# Designing an antibody Fv against a DUF982 protein

The target is a bacterial DUF982 domain-containing protein: MDRLQFEVPVRIAPAPGLPVEEIYSVEQALDFLQNWPARRQGKIHEAAFNACFGATVDVVKTEDACRAFMTFCRVSGLLAKDMMVPGKRGGEARGLRI

The starting Fv, numbered sequentially along each chain, is: VH: EVQLVESGGGLVQPGGSLRLSCAASGFTFSRRAMSWVRQAPGKGLEWVSVINHRGLTSYADSVKGRFTISRHNSKNTLYLQMNSLRAEDTAVYYCARLSRTSAVWGQGTTVTVSS VL: DIVMTQSPSFLSASVGDRVTITCRASQGINNDLAWYQQKPGKAPKLLIYAASKLQSGVPSRFSGSGSGTEFTLTISSLQPEDFATYYCQQRSQSGTVTFGQGTKLEIK

Backbone model:
């Protein structure tokens, strides 16, 4: 496996109604972070970028860069949650909102 | 055997320019991040710059805007372009392949900035 | 910016002594710390990585400990070849690195 490949891809939903996007590597995460709007680049974005860059220079473990990127996605409301929901046999959590 | 061999050091006046080269062998250069580290006479080690395998770079504040790290992967060569040189840039410059678990260093090349 | 501070800057000791060199980071760096040995006219040599892991070929009298902000390098019984300058090193999240100012270890 490529040193910079995530063990499990980070799945994101970038906007309501758009398809889930999978981020498979530190390199793809960096591309995503570099395209994030400048006005929304705060401390969590900076930490994720730095961790991912640090992985590419072999200072940060890839798993730690993945974790930092996931934290950025979670705080930014990007993590896809519907892929963790059991299939139709298990029921209807997928449509329910509180 | 992994080898890093620096060249291009010399005497230069303040405000001048110099380009250092580092010839790499014994590993897949294009897949590895590479660094420059310097050491002023009688002083400690100071990291200067790093370039990753995709060409993204980072610099120490003391050289930002004056130094440019680059690489030519098909030639297995790392470069440091140094502009607007100052007396405090006088040092031995090391090419290095640094990681969390290993370090490979060249022999160093000496840059002297003096009027 | 993360500042690495070593202490002492200079240490005089005898063969057979136990010595300890300390490195303090201005912010937490987990275990992302390395120790290097450098002899005059030579490039640095990596001794310890990840705060406590001994590099291959390094004698077992060298050990490292610590995490977060405070780290130590210990030489349990000094040998004549151990008289050198020692540096701690960490890398920031942005891929920049910082060395401590060094500790020169000389024979008493």
């Amino acid at each position: 496996m490529d040193r910079l490949q995530f063990e499990v891809p980070v799945r994101i939903a970038p906007a309501p109604g758009l398809p889930v996007e999978e981020i498979y590597s530190v390199e793809q995460a960096l591309d995503f972070l570099q395209n994030w709007p400048a006005r929304r680049q705060g401390k969590i974005h900076e930490a994720a970028f730095n961790a991912c860059f640090g992985a590419t220079v072999d200072v940060v473990k890839t798993e730690d860069a993945c974790r930092a990127f996931m934290t950025f996605c979670r705080v930014s409301g990007l993590l896809a949650k519907d892929m963790m929901v059991p299939g139709k046999r298990g029921g209807e959590a997928r449509g329910l909102r509180i | 055997e992994v080898q890093l061999v620096e060249s291009g050091g010399g005497l230069v006046q303040p405000g001048g320019s110099l380009r250092l080269s580092c010839a790499a062998s014994g590993f897949t250069f294009s897949r590895r991040a590479m660094s420059w580290v310097r050491q002023a006479p009688g002083k400690g080690l100071e990291w200067v710059s790093v370039i990753n395998h995709r060409g993204l770079t980072s610099y120490a504040d003391s050289v930002k805007g004056r130094f440019t790290i680059s690489r030519h992967n098909s030639k297995n060569t790392l470069y440091l372009q140094m502009n607007s040189l100052r007396a405090e840039d006088t040092a031995v410059y090391y090419c290095a392949r640094l990681s969390r678990t290993s370090a490979v260093w060249g022999q160093g090349t000496t840059v002297t900035v003096s009027s | 910016d993360i500042v690495m501070t070593q202490s002492p800057s200079f240490l005089s000791a005898s063969v057979g002594d136990r010595v300890t060199i300390t490195c303090r980071a201005s912010q937490g760096i987990n275990n992302d710390l390395a120790w290097y040995q450098q002899k005059p006219g030579k490039a640095p040599k990596l001794l310890i990585y990840a705060a406590s892991k001994l590099q291959s070929g390094v004698p077992s009298r060298f050990s490292g400990s610590g995490s977060g902000t405070e780290f130590t390098l210990t030489i349990s019984s000094l040998q004549p070849e151990d008289f050198a300058t020692y540096y701690c090193q960490q890398r920031s999240q942005s891929g920049t690195v910082t060395f401590g100012q060094g500790t020169k270890l000389e024979i008493k």

Every structure and effect described here is predicted, and none rests on measured binding.

## The VH face of the interface

What is your best estimate for VH L98F: does it strengthen, weaken or preserve binding? It preserves it, by this prediction, so the starting design remains the incumbent. Leu98 in CDR-H3 only grazes target Val57, and phenylalanine does little more, brushing Val57 and Asp58. A salt bridge appears between VH Arg32 and target Asp58, with no evident net benefit.

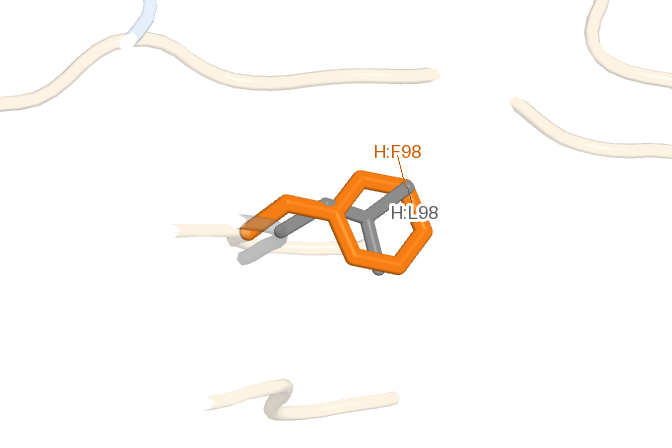
VH L98F, with the old side chain in gray and the new in orange; target residues, blue in these close-ups, are too distant to appear. These views use one predicted model apiece and draw its polar contacts as dashes; the description keeps to bonds found in a majority of the models.

Compared with the incumbent, does VH V50Y improve binding? No, predicted binding declines sharply. Val50 in CDR-H2 rests against Phe53 and Val57, a hydrophobic patch on a target helix. The variant cannot be placed reliably, but tyrosine is plausibly too large for the space valine fills.

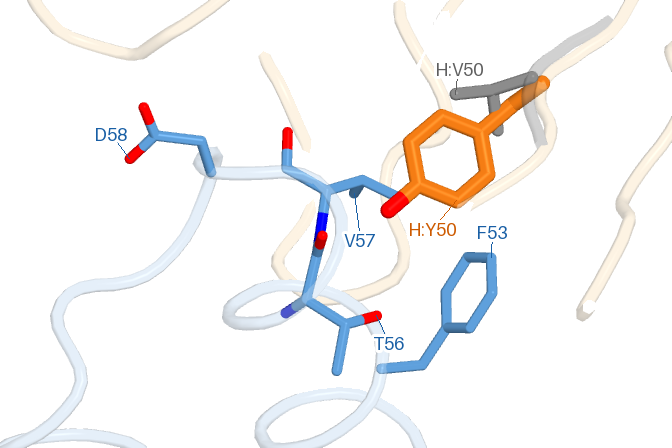
VH V50Y laid onto the earlier pose, with target Phe53, Thr56, Val57 and Asp58.

True or false: VH L98H would outperform the incumbent. False, it is predicted to underperform. Leucine's light touch on target Val57 gives way to an uncertain binding mode. Since phenylalanine is tolerated here, histidine's polarity is a likelier problem than its ring.

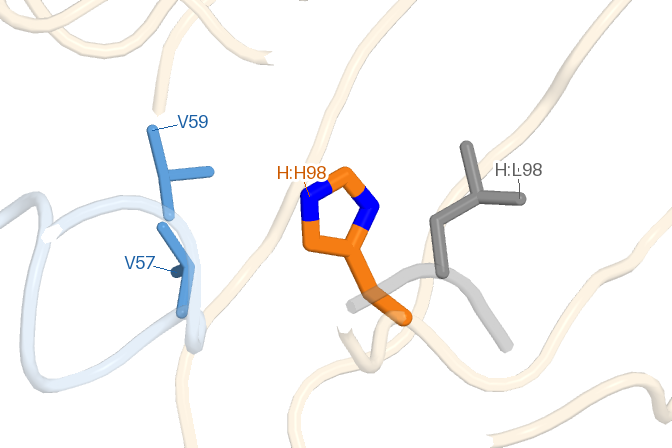
VH L98H near target Val57 and Val59.

What happens to binding with VH S58Y? It is expected to go down. Ser58 in CDR-H2 lies against target Phe53. Tyrosine could in principle stack on that ring, but no dependable pose emerges, perhaps because there is room only for a small side chain.

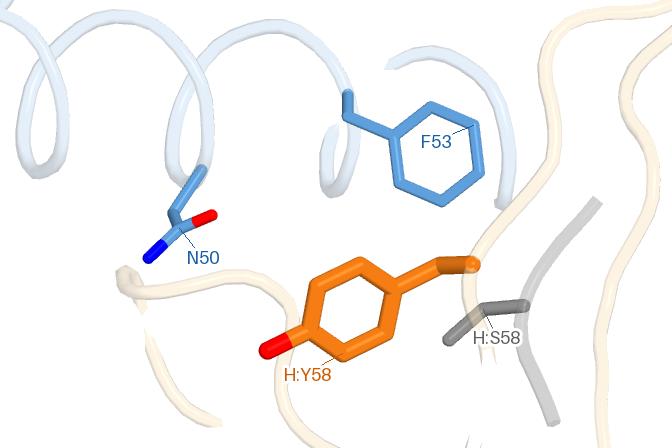
VH S58Y beside target Asn50 and Phe53.

How would VH V50G change engagement with the target? It weakens it greatly in the model, leaving the pose unresolved. Glycine removes the side chain that meets target Phe53 and Val57. With tyrosine also faring badly, the position appears to need a hydrophobic group of about valine's size.

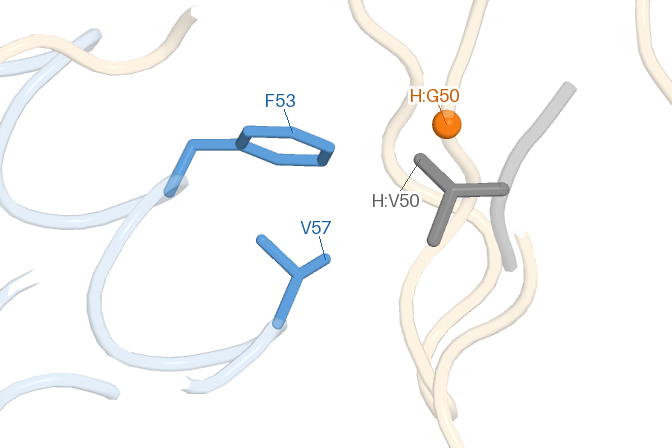
VH V50G facing target Phe53 and Val57.

Would you expect VH R54D to strengthen, weaken or preserve binding? It weakens it severely, by this estimate. Arg54 in CDR-H2 forms a salt bridge with target Asp31, lies along Glu27 and hydrogen-bonds to that residue's backbone. The variant has no trustworthy pose, but a negative charge beside two acidic residues would likely turn attraction into repulsion.

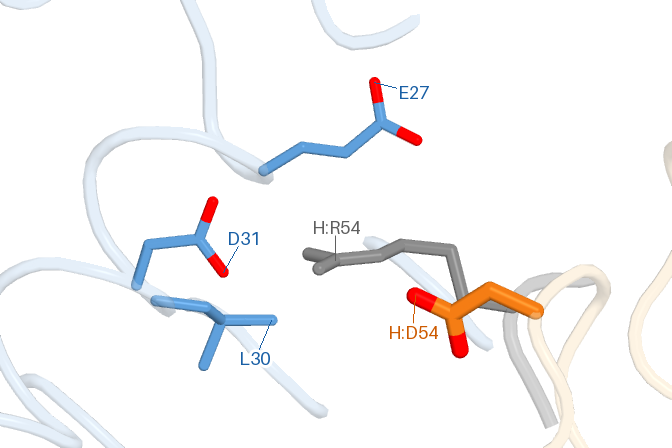
VH R54D laid onto the earlier pose, with target Glu27, Leu30 and Asp31.

Does VH R100V bind better than the incumbent? No, computed binding falls. Arg100 in CDR-H3 makes a backbone-to-backbone hydrogen bond with target Asp58 and lies across Asp58, Val59 and Lys61. Valine removes a positive charge close to Lys61, yet its placement is uncertain. Arginine's long reach over this loop may be worth more than the repulsion costs.

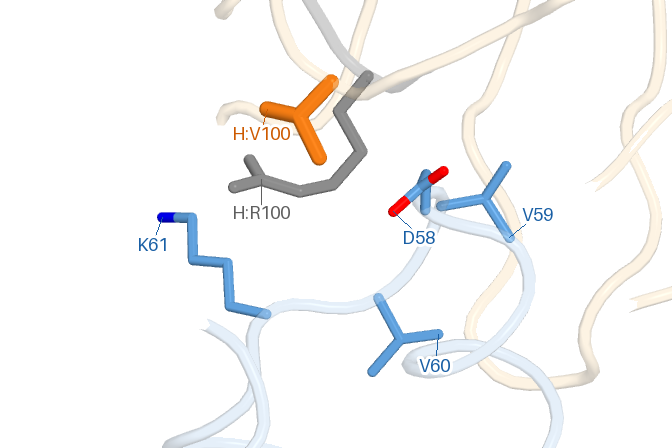
VH R100V by target Asp58, Val59, Val60 and Lys61.

True or false: VH N52M would beat the incumbent. False, it is predicted to fall far behind. Asn52 in CDR-H2 sits against target Thr56 and hydrogen-bonds to it. Methionine is longer and cannot replace the amide's hydrogen bonding, which may be why no convincing pose is found.

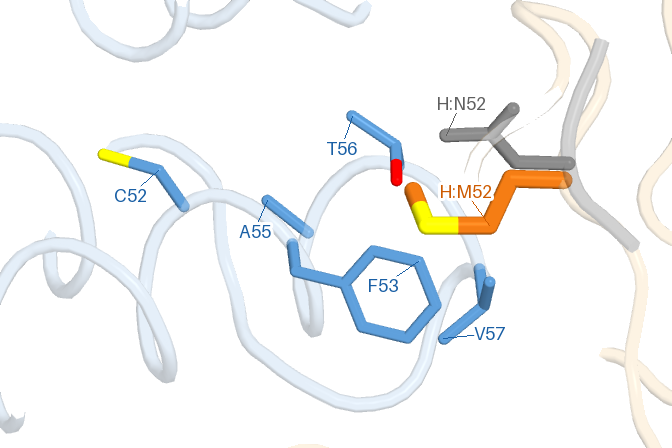
VH N52M laid onto the earlier pose, with target Cys52, Phe53, Ala55, Thr56 and Val57.

## CDR-L3 at the target helix and loop

What does VL R91Q do to binding? Predicted binding goes up, and this variant becomes the incumbent. Arg91 hydrogen-bonds to the backbone of target Val57 and leans on Val59, while glutamine keeps only the Val59 contact. Losing a bond does not explain a gain, though a shorter, neutral side chain may be easier to accommodate beside these hydrophobic residues.

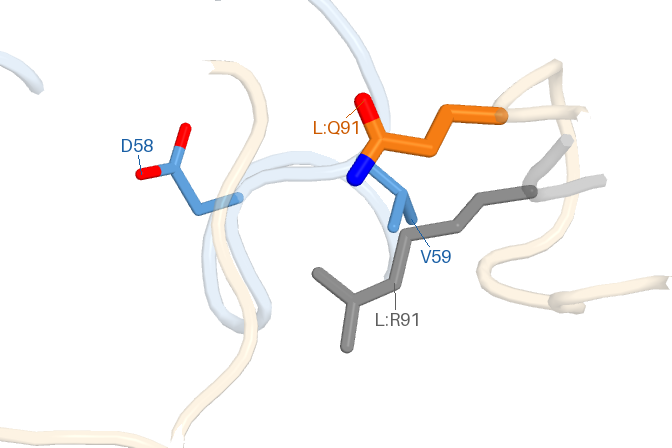
VL R91Q with target Asp58 and Val59, the old binder laid onto the new pose.

How would adding VL G95P change engagement? It strengthens it greatly in the prediction, so the new incumbent carries VL R91Q/G95P. Gly95 only skims the target around Asn50, Phe53, Gly54 and the nearby valines. Proline settles against Asn50, Phe53 and Gly54, probably supplying nonpolar surface while stiffening CDR-L3.

Elsewhere, VH Arg100 gains a hydrogen bond to the backbone of target Val59, and VL Asp32 gains a salt bridge with target Lys61. VH Val50 loses its packing with Phe53, as does VL Gln91 with Val59, so the effect extends beyond the proline itself.

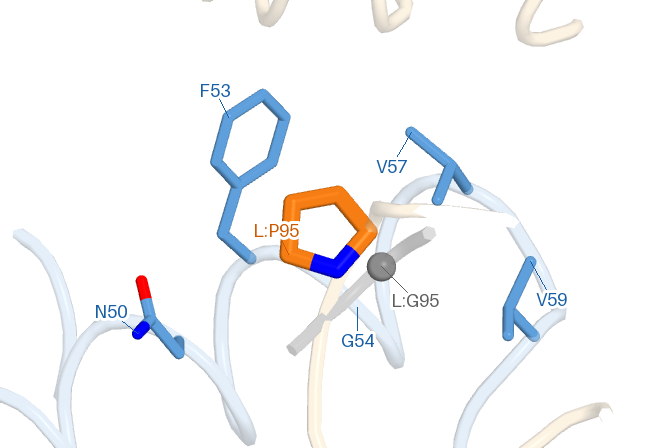
VL G95P with target Asn50, Phe53, Gly54, Val57 and Val59.

## Around the rim of the site

By your estimate, does VH R31K strengthen, weaken or preserve binding? It is predicted to weaken it. Neither arginine nor lysine at this CDR-H1 position holds a steady contact with the target, and the charge is unchanged. VH Arg54 loses its packing on target Glu27 and VL Ser94 its packing on Asn50, which suggests an indirect effect with no clear cause.

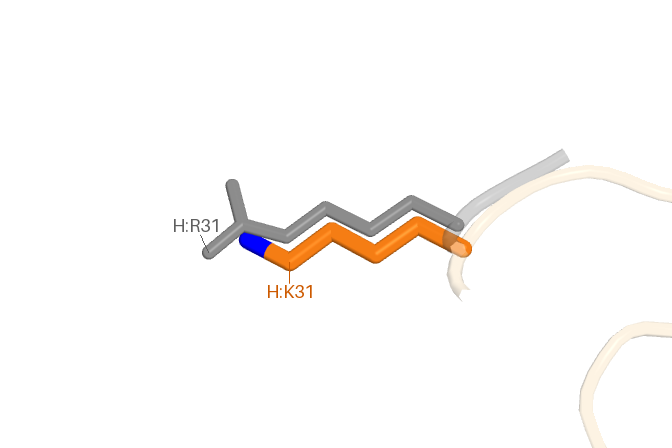
VH R31K, with no target residue near enough to be drawn.

Is binding improved over the incumbent with VL Q93L? No, it is modelled as on a par, and the incumbent stays. Gln93 in CDR-L3 makes a backbone-to-backbone hydrogen bond with target Ala51. Leucine merely brushes Asn50, Ala51, Val60 and Asp64, apparently burying too little surface to gain anything.

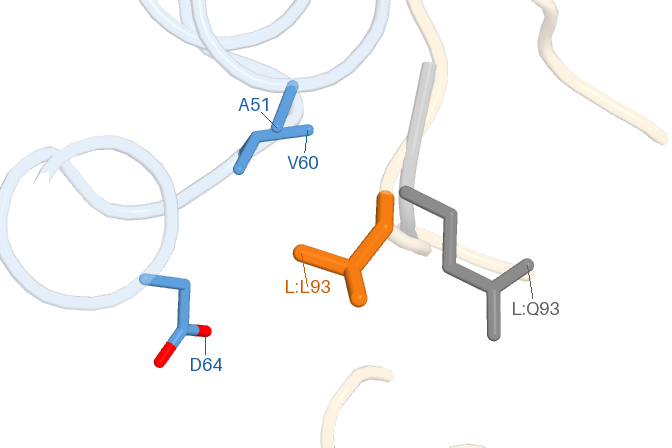
VL Q93L near target Ala51, Val60 and Asp64.

True or false: VH S99K would outdo the incumbent. False, it is expected to do worse. Ser99 in CDR-H3 fits against target Asp58, whereas lysine hardly reaches it and forms no salt bridge despite the opposite charge. VH Leu56 gains contact with target Phe49 and VH Arg100 a hydrogen bond to Asp58, but VH Arg54, VL Gln93 and VL Ser94 each lose a contact. The compact serine seems the better fit.

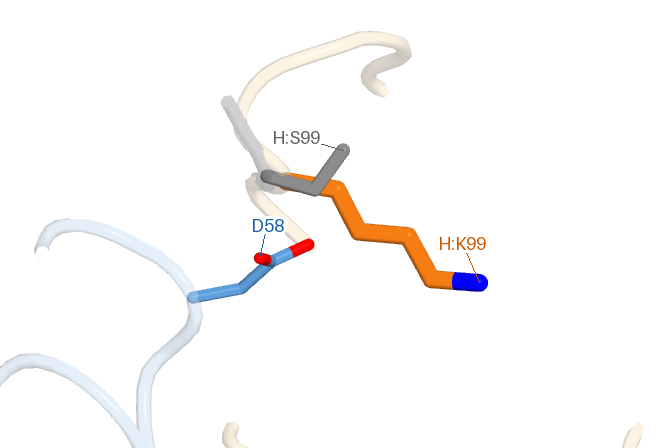
VH S99K beside target Asp58.

What becomes of binding with VL D32E? It drops steeply in the prediction. Asp32 in CDR-L1 pairs with target Lys61 while sitting near the like charge of Asp64. Glutamate loses the salt bridge and keeps the unfavorable neighbor, so one extra methylene seems enough to misplace the charge. Among other shifts, VH Arg100 loses its packing on target Asp58 and its hydrogen bond to Val59.

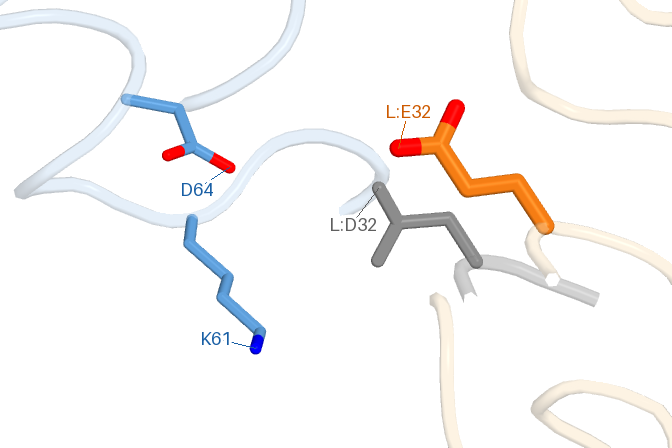
VL D32E with target Lys61 and Asp64.

## CDR-H1 and CDR-L3 near the target's valines

How would VH A33G alter engagement? It strengthens it, as modelled, and joins the two VL mutations in the incumbent. Ala33 in CDR-H1 presses on target Val57, while glycine only grazes Thr56 and Val57. VH Arg32 now forms a salt bridge with target Asp58, although it also nears the positive Arg3, and VH Leu56 reaches target Leu30.

In exchange, VH Arg100 gives up its Asp58 packing and Val59 hydrogen bond, and VL Gln93 its bond to Ala51. Removing the methyl group may let VH settle more comfortably. The new salt bridge is unlikely to be the whole reason, since it also appears in the L98F round without a gain.

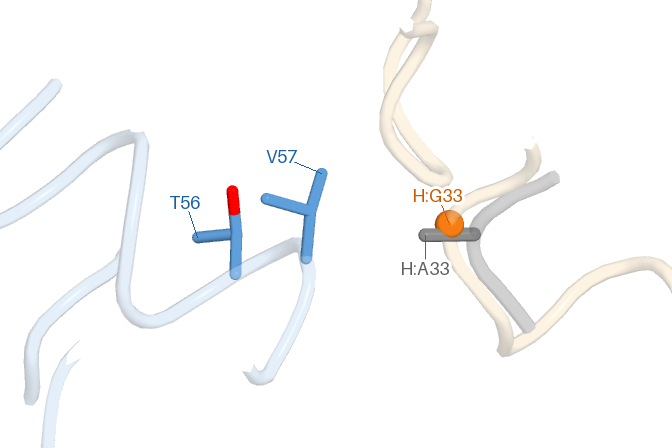
VH A33G next to target Thr56 and Val57.

Does VH G33S, in your estimation, strengthen, weaken or preserve binding? It weakens it greatly, by this prediction. Serine restores packing on target Val57, VH Arg100 recovers the contacts it just lost, and VH Arg54 gains a salt bridge with Glu27. However, VH Arg32 leaves Asp58 and VH His53 no longer packs on Glu27. Glycine outperforms both alanine and serine, suggesting that even a small side chain crowds this spot, and a hydroxyl may be awkward against valine.

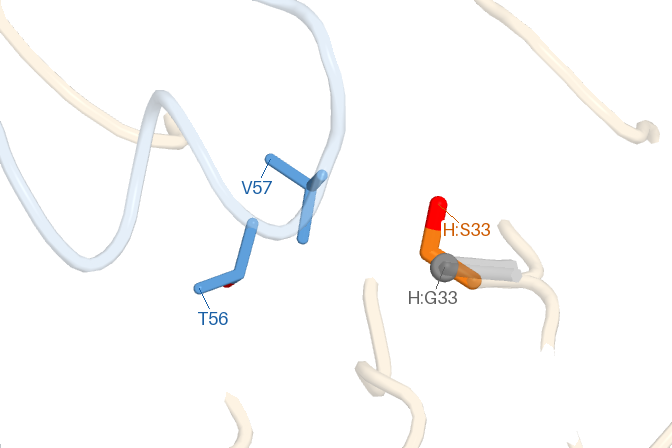
VH G33S next to target Thr56 and Val57.

Against the incumbent, does VL Q93I improve binding? No, predicted binding is about level, and the mutation is not kept. Gln93 by now has no steady target contact, and isoleucine only skims Asn50, Ala51 and Val60. As with leucine, a hydrophobic side chain seems to find little to grip here.

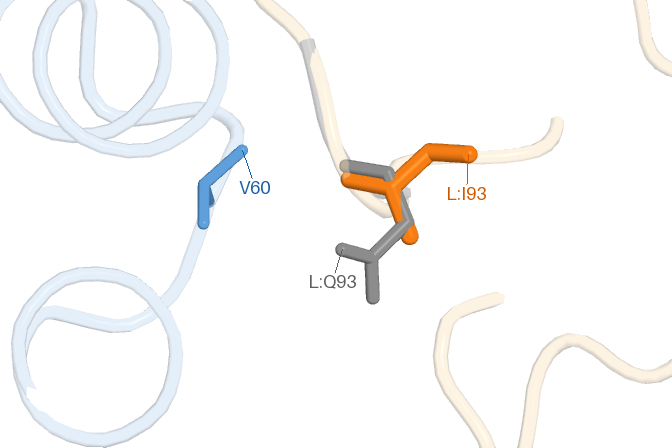
VL Q93I near target Val60.

## What this target wants

The best design combines VH A33G with VL R91Q/G95P. It is predicted to bind far better than the start, with a confidently modelled interface.

Its sequence is: VH: EVQLVESGGGLVQPGGSLRLSCAASGFTFSRRGMSWVRQAPGKGLEWVSVINHRGLTSYADSVKGRFTISRHNSKNTLYLQMNSLRAEDTAVYYCARLSRTSAVWGQGTTVTVSS VL: DIVMTQSPSFLSASVGDRVTITCRASQGINNDLAWYQQKPGKAPKLLIYAASKLQSGVPSRFSGSGSGTEFTLTISSLQPEDFATYYCQQQSQSPTVTFGQGTKLEIK

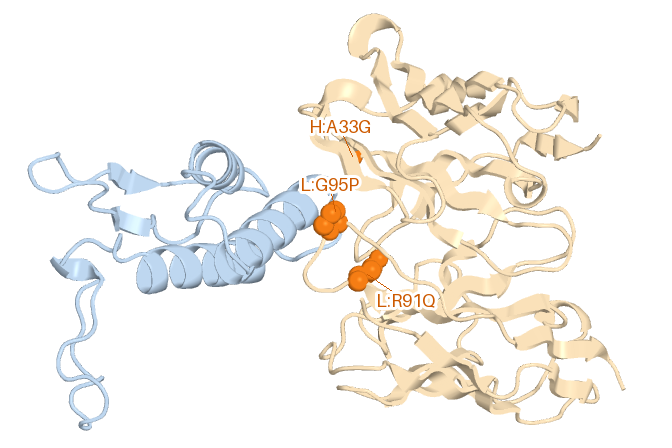
The final complex, with the target in pale blue, the binder in pale orange and the changed side chains as orange spheres.

The predictions favor compact, close-fitting side chains around target Phe53 and Val57. VH Val50 meets both in the final model, VH Leu56 covers Leu30, Phe49 and Phe53, VH Ser58 borders Phe53, and VL Pro95 rests on Asn50 and Phe53. Glycine is preferred at VH 33, and neutral glutamine over arginine at VL 91.

Around that core, the predictions favor precisely placed polar groups: VH Asn52 for target Thr56, and VH His53 and Arg54 for the acidic Glu27 and Asp31. Along the target's Asp58–Lys61 loop, VH Arg32 supplies a salt bridge, VH Ser99 a small packing surface, and VH Arg100 a backbone hydrogen bond and long reach. Near Lys61, VL 32 does better as aspartate than as glutamate.

They disfavor tyrosine at VH 50 or 58, glycine at VH 50, methionine at VH 52, a negative charge at VH 54, serine at VH 33, histidine at VH 98, lysine at VH 31 or 99, and valine at VH 100. The hydrophobic replacements tried at VH 98 and VL 93 bring no predicted gain.